A leucine on a helix of MafB, our target from Pseudomonadota, sits where the heavy and light chains of an antibody Fv meet.

The target's sequence: MAGGNKSLKIGTQSVEKSTGRTIPNNLKEQLAMEEVKANPQGKTPARIPPMSDTKNGWLAKDGWVKRVQNINKVEIHYIENTRTGEKTDFKFKD

The starting Fv: VH: EVQLVESGGGLVQPKGSLKLSCAASGFTFSDSVMNWVRQAPGKGLEWVARILSKSSNYATYYADSVKDRFTISRDDSQSMLYLQMNNLKTEDTAMYYCVRLAILKTDETMPLYFDYWGQGTLVTVSA VL: DIQMTQSTSSLSASLGDRVTISCRASQDINNNLNWYQQKPDGTVKVLIYYTNNLYSGVPSRFSGSGSGTDYSLTISNLEQEDIATYFCQQMESLRVTFGGGTKLEIK

Computed backbone of the complex, before any changes:
Amino acid sequence: MAGGNKSLKIGTQSVEKSTGRTIPNNLKEQLAMEEVKANPQGKTPARIPPMSDTKNGWLAKDGWVKRVQNINKVEIHYIENTRTGEKTDFKFKD
Amino acid sequence: EVQLVESGGGLVQPKGSLKLSCAASGFTFSDSVMNWVRQAPGKGLEWVARILSKSSNYATYYADSVKDRFTISRDDSQSMLYLQMNNLKTEDTAMYYCVRLAILKTDETMPLYFDYWGQGTLVTVSA
Amino acid sequence: DIQMTQSTSSLSASLGDRVTISCRASQDINNNLNWYQQKPDGTVKVLIYYTNNLYSGVPSRFSGSGSGTDYSLTISNLEQEDIATYFCQQMESLRVTFGGGTKLEIK
Repeated sequence: MAGGNKSLKIGTQSVEKSTGRTIPNNLKEQLAMEEVKANPQGKTPARIPPMSDTKNGWLAKDGWVKRVQNINKVEIHYIENTRTGEKTDFKFKD
Repeated sequence: EVQLVESGGGLVQPKGSLKLSCAASGFTFSDSVMNWVRQAPGKGLEWVARILSKSSNYATYYADSVKDRFTISRDDSQSMLYLQMNNLKTEDTAMYYCVRLAILKTDETMPLYFDYWGQGTLVTVSA
Repeated sequence: DIQMTQSTSSLSASLGDRVTISCRASQDINNNLNWYQQKPDGTVKVLIYYTNNLYSGVPSRFSGSGSGTDYSLTISNLEQEDIATYFCQQMESLRVTFGGGTKLEIK
């Protein structure tokens, strides 16, 4: 992780919030991220473990899935709740 | 033919406000990423603000020198770009250019550059 | 921010000359370097994008080169219409920055 979002709180093993970089390095990345946020069309990779982020409460049993979207050769990840349609935790893949 | 025509410049006192306009034609404005660039008298060019296209929810970005004082906005139905300038300072005196960002997505490198510039509108901030 | 430096602020040359204008970035900009021409009336136009790509309609006597932090614009066979100020500009970072400009005059 290129870790701009290392805002952890506190000193335990619960740092799973650091899922990737949120700050674009350049204009190409800025354009891609805003396009993904405005029009999420990500797909769930076939061979990944179910969501288990207990720190943030993003669990597969509650409907959360990982999504991956590539725009102009920029790979962007986010999570979606398939029950509510909520999309959050948009990050770059480093 | 692409055209960008700025207006709304003028003389204003410090701490005053002014709203610039840019009329665009010759392209699909809602698909565009638009910017303001300024040039103080006898000085170089300085990027001021950017507003993304409709497909990017019109996200906005600002230079630190104008952040929280200037607001970029657009009206796609009228093909207009705006710059609301508040709490003006003498260092904001400049020619303000309306500028389109070219994005060459079909090129592997995806070059980005300002392909069309308006003629500019002059803002003078003086006591 | 990435600082762009054009060490020559003013340059005089004769018609027909070959002129080179230099531009240096404070860090690697990965060839994301553009050149703009500002005529005396204030009109600004793009000449070259992504280091060495000539914009449509720009005369072939303009060319660009460089990599990393060091870039240049070359004008061969200088013509009267080339009287202008030339700006380099990086588009590598979110905060676009320009060089200070090089004013070209014909002697």

That leucine is L27, followed along the helix by Q30, L31, E34 and E35. Target residues have no prefix, binder residues carry H: or L:, and numbering runs sequentially along each chain. Every structure and every shift in binding here comes from computation, not measurement. Each candidate is made from the best design so far, the parent, and compared with it.

Would we expect H:L52R to bind less well than the parent? No, comparable binding is expected. In CDR-H2, the leucine rests against L31 and E34. The arginine, in a different pose, hydrogen-bonds to the T84 backbone and forms a salt bridge with E86. The new arrangement brings no advantage, so the parent stays.

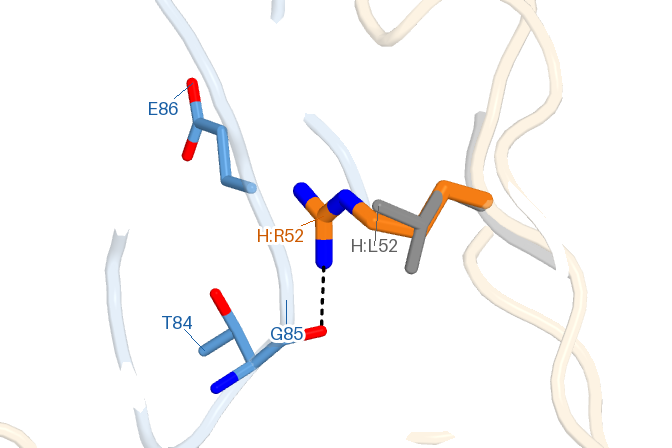
H:L52R, with the old side chain gray, the new one orange, and target residues T84, G85 and E86 blue. Each close-up shows one of several predicted models, with close polar atoms joined by dashes; only those that persist from model to model count as bonds in the text.

If we swap in H:R50P+H:S55A+H:S56L, does the predicted hold change? Yes, it weakens. H:R50 had touched L27 and hydrogen-bonded to Q30, while H:S55 grazed E35 and A38 and H:S56 met E34. The candidate cannot be placed reliably. Proline cannot supply arginine's hydrogen bond, though any of these swaps may contribute.

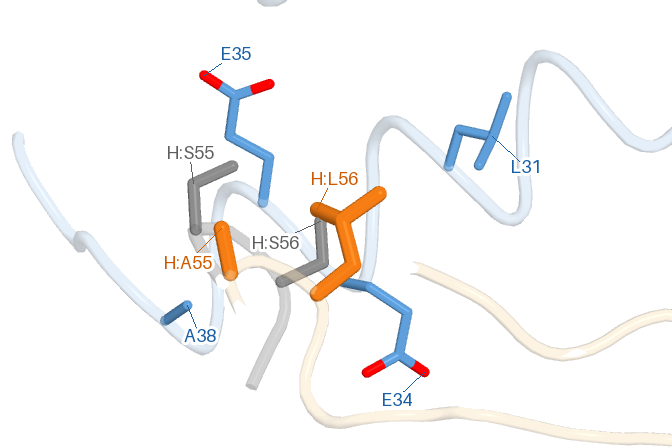
H:S56L and H:S55A beside L31, E34, E35 and A38.

Can anyone say whether H:I103N+L:L94V should keep, gain or lose binding? It is predicted to lose heavily. H:I103 in CDR-H3 covered L31, and L:L94 in CDR-L3 lay against P24, N26 and Q30. No dependable pose emerges; making one hydrophobic side chain polar and shortening the other plausibly spoils the fit.

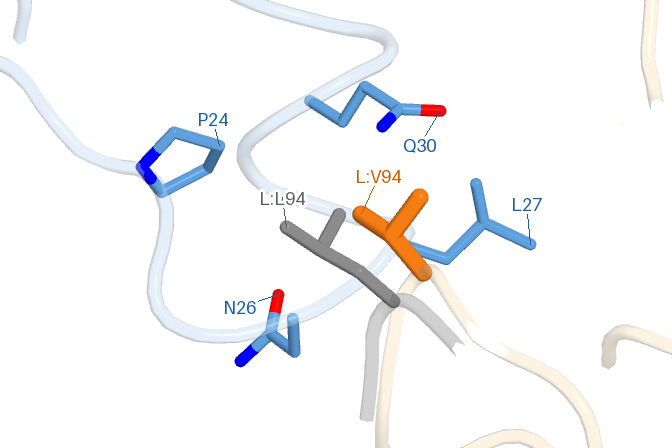
L:L94V beside P24, N26, L27 and Q30.

Does H:R50G improve modelled binding? No, it is a large regression, with no trustworthy pose. Glycine removes the side chain that reached L27 and Q30. This swap stands alone, so position H:50 itself matters, perhaps through those contacts or by supporting CDR-H2.

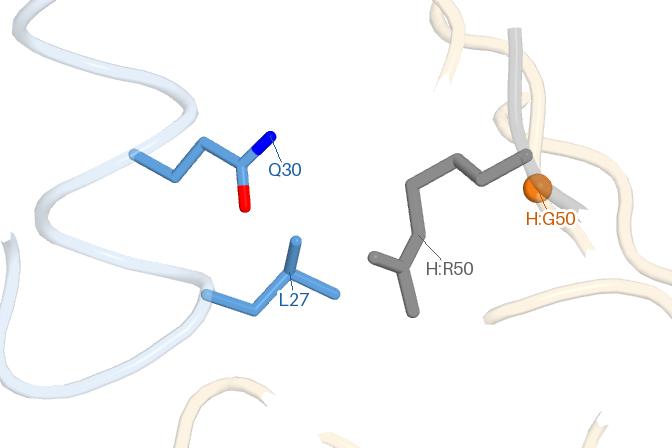
H:R50G beside L27 and Q30.

Is H:P111L expected to bind less well than the parent? No, better binding is predicted, and this becomes the parent. Neither residue steadily touches the target, but their neighbours gain: the H:T106 backbone hydrogen-bonds to N72, H:T109 bonds to K28, and H:M110 reaches L31. Releasing proline's constraint may let CDR-H3 settle more closely.

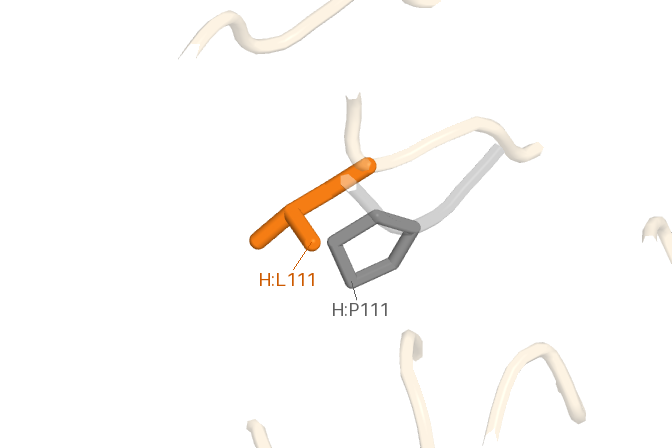
H:P111L, with no target residue near enough to draw.

With H:D107P+L:S93W, does the modelled binder hold on differently? Yes, its predicted hold is far weaker. The aspartate only brushed N72 and K73, and the serine N26 and L27. With no credible new pose, such faint contacts leave the loss unexplained.

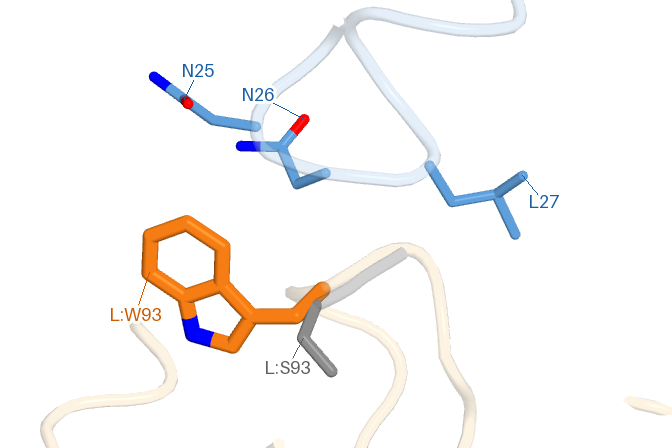
L:S93W beside N25, N26 and L27.

Should H:S56H+H:T109Q+L:L94T keep, gain or lose binding? A large loss is predicted, and the pose is uncertain. H:S56 met E34, H:T109 hydrogen-bonded to K28 and N72, and L:L94 covered P24, N26 and Q30. Shortening L:L94 again accompanies a steep decline, although it is not isolated.

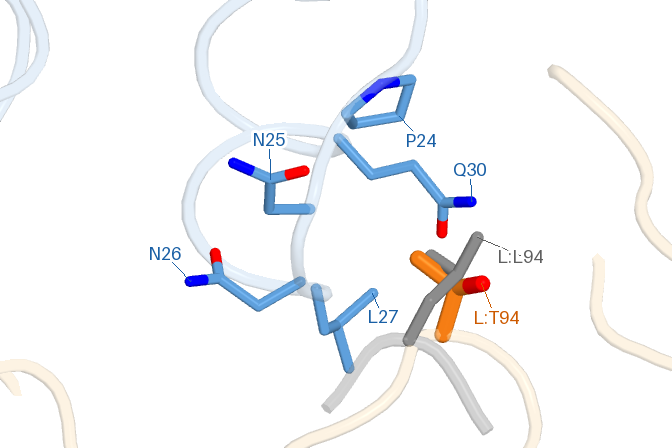
L:L94T beside P24, N25, N26, L27 and Q30.

Is H:L52A+H:S55G+H:D107P an improvement? Yes, computed binding improves, and all three swaps carry forward. H:A52 leaves L31 and only grazes E34, while H:G55 and H:P107 remain peripheral. Framework residue H:Y61 now leans on E34, but H:S56 eases off it, H:R50 leaves L27, and H:T109 loses its K28 bond. Smaller CDR-H2 residues may let the helix seat differently. Evidently H:P107 can be tolerated.

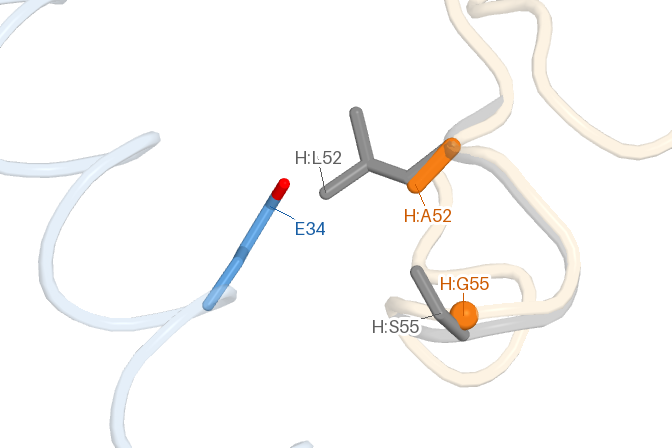
H:L52A and H:S55G beside E34.

Would we expect H:A52L+H:E108G to bind less well? Yes, it is predicted to bind more weakly. Leucine recovers L31 and E34, and H:R50 returns to L27. H:G108, like the glutamate, only skims K28, N72 and K73. The added contacts do not explain the decline; losing a negative charge near those lysines might.

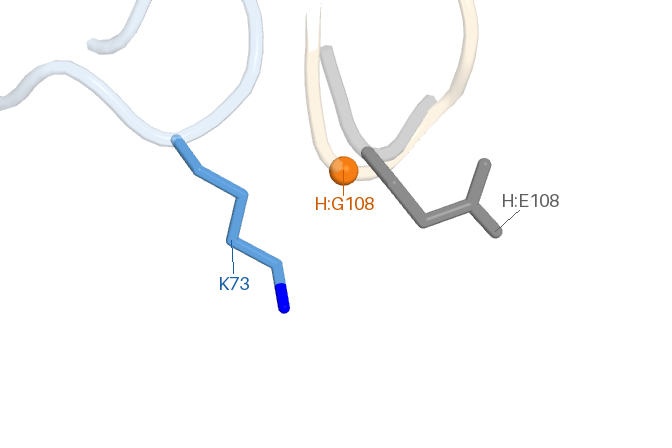
H:E108G beside K73.

If we introduce H:S56I+H:E108Y, does the modelled grip change? Yes, it loosens. Isoleucine presses on E34, which serine only brushed, and tyrosine stays marginal near N72 and K73. H:R50 regains L27, while H:T109 trades its backbone bond to N72 for a bond to K28. A greasy group against a carboxylate may be costly, as may removing H:E108 again.

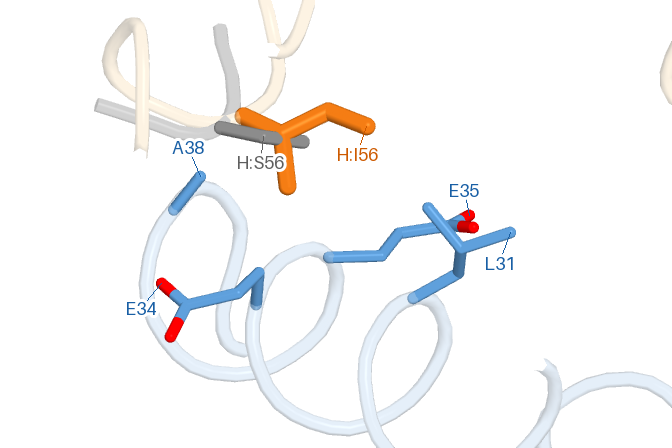
H:S56I beside L31, E34, E35 and A38.

What do you predict for H:A52L+H:G55S+H:S56N: binding kept, gained or lost? A loss is predicted. Leucine again reaches L31 and E34, H:S55 stays peripheral, and H:N56 moves against E34. H:R50 recovers L27 and H:T109 recovers K28, but H:Y61 loses its packing against E34. Perhaps the bulkier loop displaces a more useful contact.

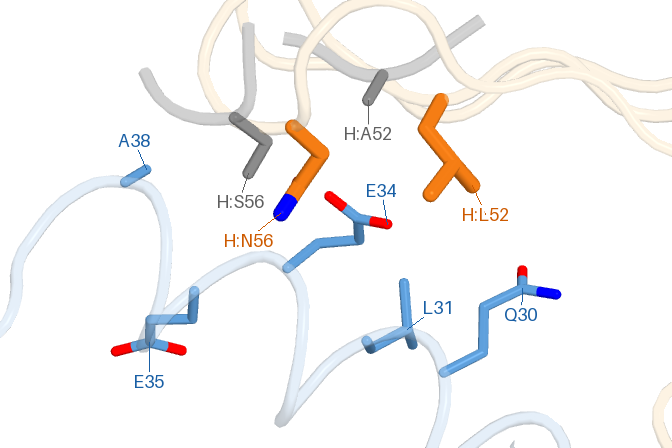
H:S56N and H:A52L beside Q30, L31, E34, E35 and A38.

Does H:A52V+L:M91D improve predicted binding? No, it is a severe regression, without a reliable pose. H:A52 had only slight contact with E34, as did L:M91 with L27. Burying aspartate's charge near that leucine could be expensive, though the branched valine may share the blame.

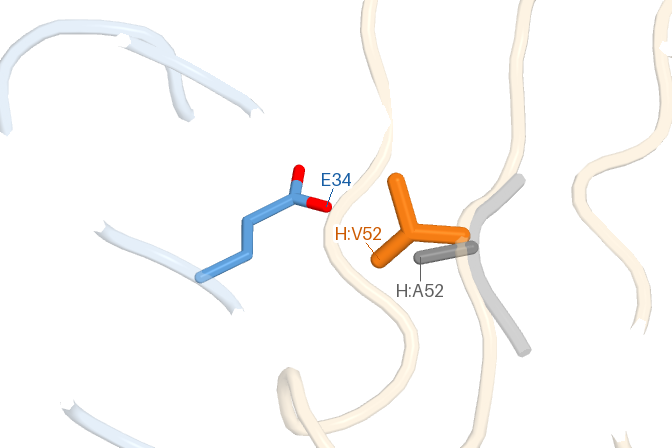
H:A52V beside E34.

Would H:A52R+H:I103Y+H:P107E be expected to bind less well? Yes, it is predicted to bind far more weakly, and the placement is unresolved. Of the replaced residues, only H:I103 was firmly engaged, against L31. Tyrosine may crowd that spot, but the new charges confound the comparison.

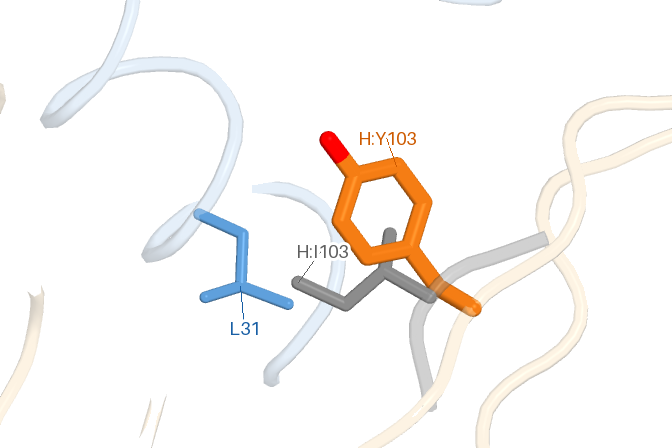
H:I103Y beside L31.

Does swapping in H:I103W+H:P107S alter the predicted hold? Yes, the computed hold drops sharply, with no convincing pose. Tryptophan is hydrophobic but may be too large for isoleucine's place on L31. Serine could also loosen the loop where proline skirted N72 and K73.

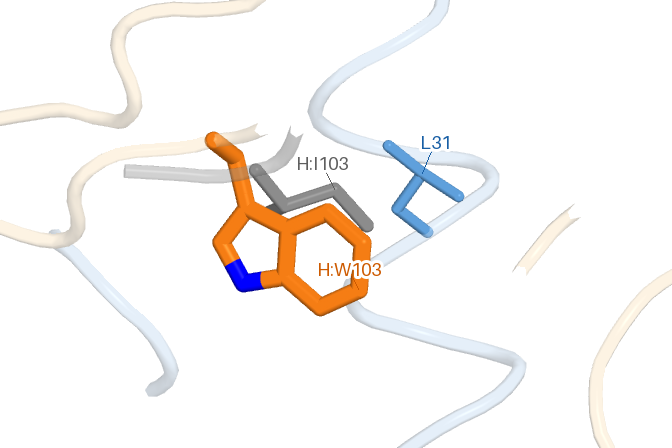
H:I103W beside L31.

Will someone tell me whether L:S93W+L:R95P should keep, gain or lose binding? It is predicted to gain, and becomes the parent. Tryptophan lies against N25, whereas serine merely grazed L27; L:95 makes no steady contact either way. H:R50 forms a salt bridge with E34, H:S56 meets E34 and H:L101 reaches L31, although L:E92 loses its backbone bond to L27. Since L:S93W fared badly in other company, proline may shape CDR-L3 to accommodate it.

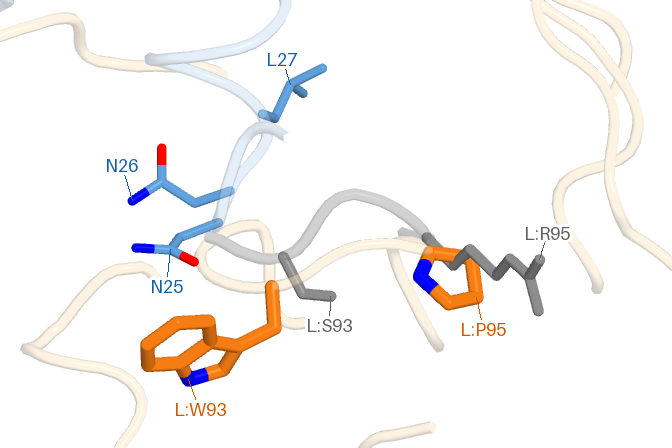
L:S93W and L:R95P beside N25, N26 and L27.

Does H:L101F+L:M91T represent an improvement? Yes, predicted binding improves, and both swaps stay. Phenylalanine takes over the L31 contact, and threonine, like methionine, hardly reaches L27. The pose shifts: H:A59 meets E34, L:E92 regains its backbone bond to L27, and H:T109 loses a bond to K28. The broader ring may cover L31 better, but neither swap is tested alone.

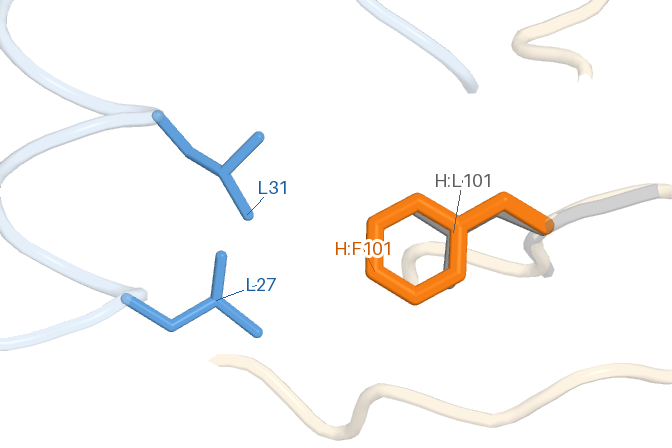
H:L101F beside L27 and L31.

The best design therefore carries H:L52A+H:S55G+H:L101F+H:D107P+H:P111L+L:M91T+L:S93W+L:R95P. It is predicted to bind far better than the start, with a confidently modelled interface.

Its sequence: VH: EVQLVESGGGLVQPKGSLKLSCAASGFTFSDSVMNWVRQAPGKGLEWVARIASKGSNYATYYADSVKDRFTISRDDSQSMLYLQMNNLKTEDTAMYYCVRFAILKTPETMLLYFDYWGQGTLVTVSA VL: DIQMTQSTSSLSASLGDRVTISCRASQDINNNLNWYQQKPDGTVKVLIYYTNNLYSGVPSRFSGSGSGTDYSLTISNLEQEDIATYFCQQTEWLPVTFGGGTKLEIK

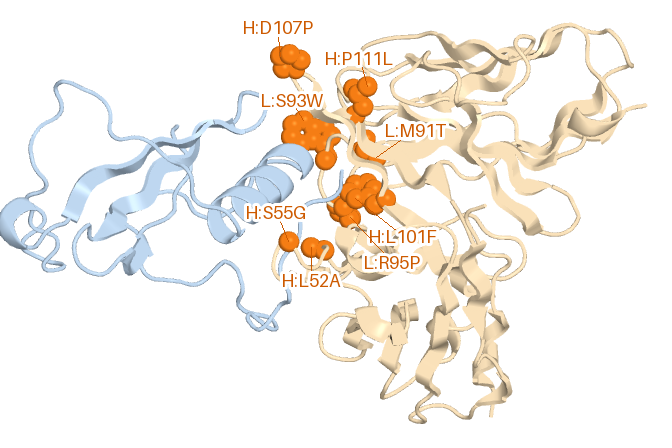
The final complex, target pale blue and binder pale orange, with side chains changed from the start as orange spheres.

So what does MafB want? The predictions favor hydrophobic cover for L27 and L31, supplied by H:F101, H:I103, H:M110, H:L112 and L:L94, with L:W93 alongside on N25 and N26. Around that patch they favor polar partners: H:R50 for Q30, H:Y61 for E34, H:K105 for E35, L:E92 for K28, and the CDR-H3 backbone for N72. They also favor leucine over proline at H:111 and, less certainly, small residues at H:52, H:55 and H:56.

The clearest thing to avoid is stripping away the H:R50 side chain. On the evidence of combined swaps, the predictions also discourage polar or aromatic replacements for H:I103, shorter residues at L:94, an acid at L:91, and giving up H:E108.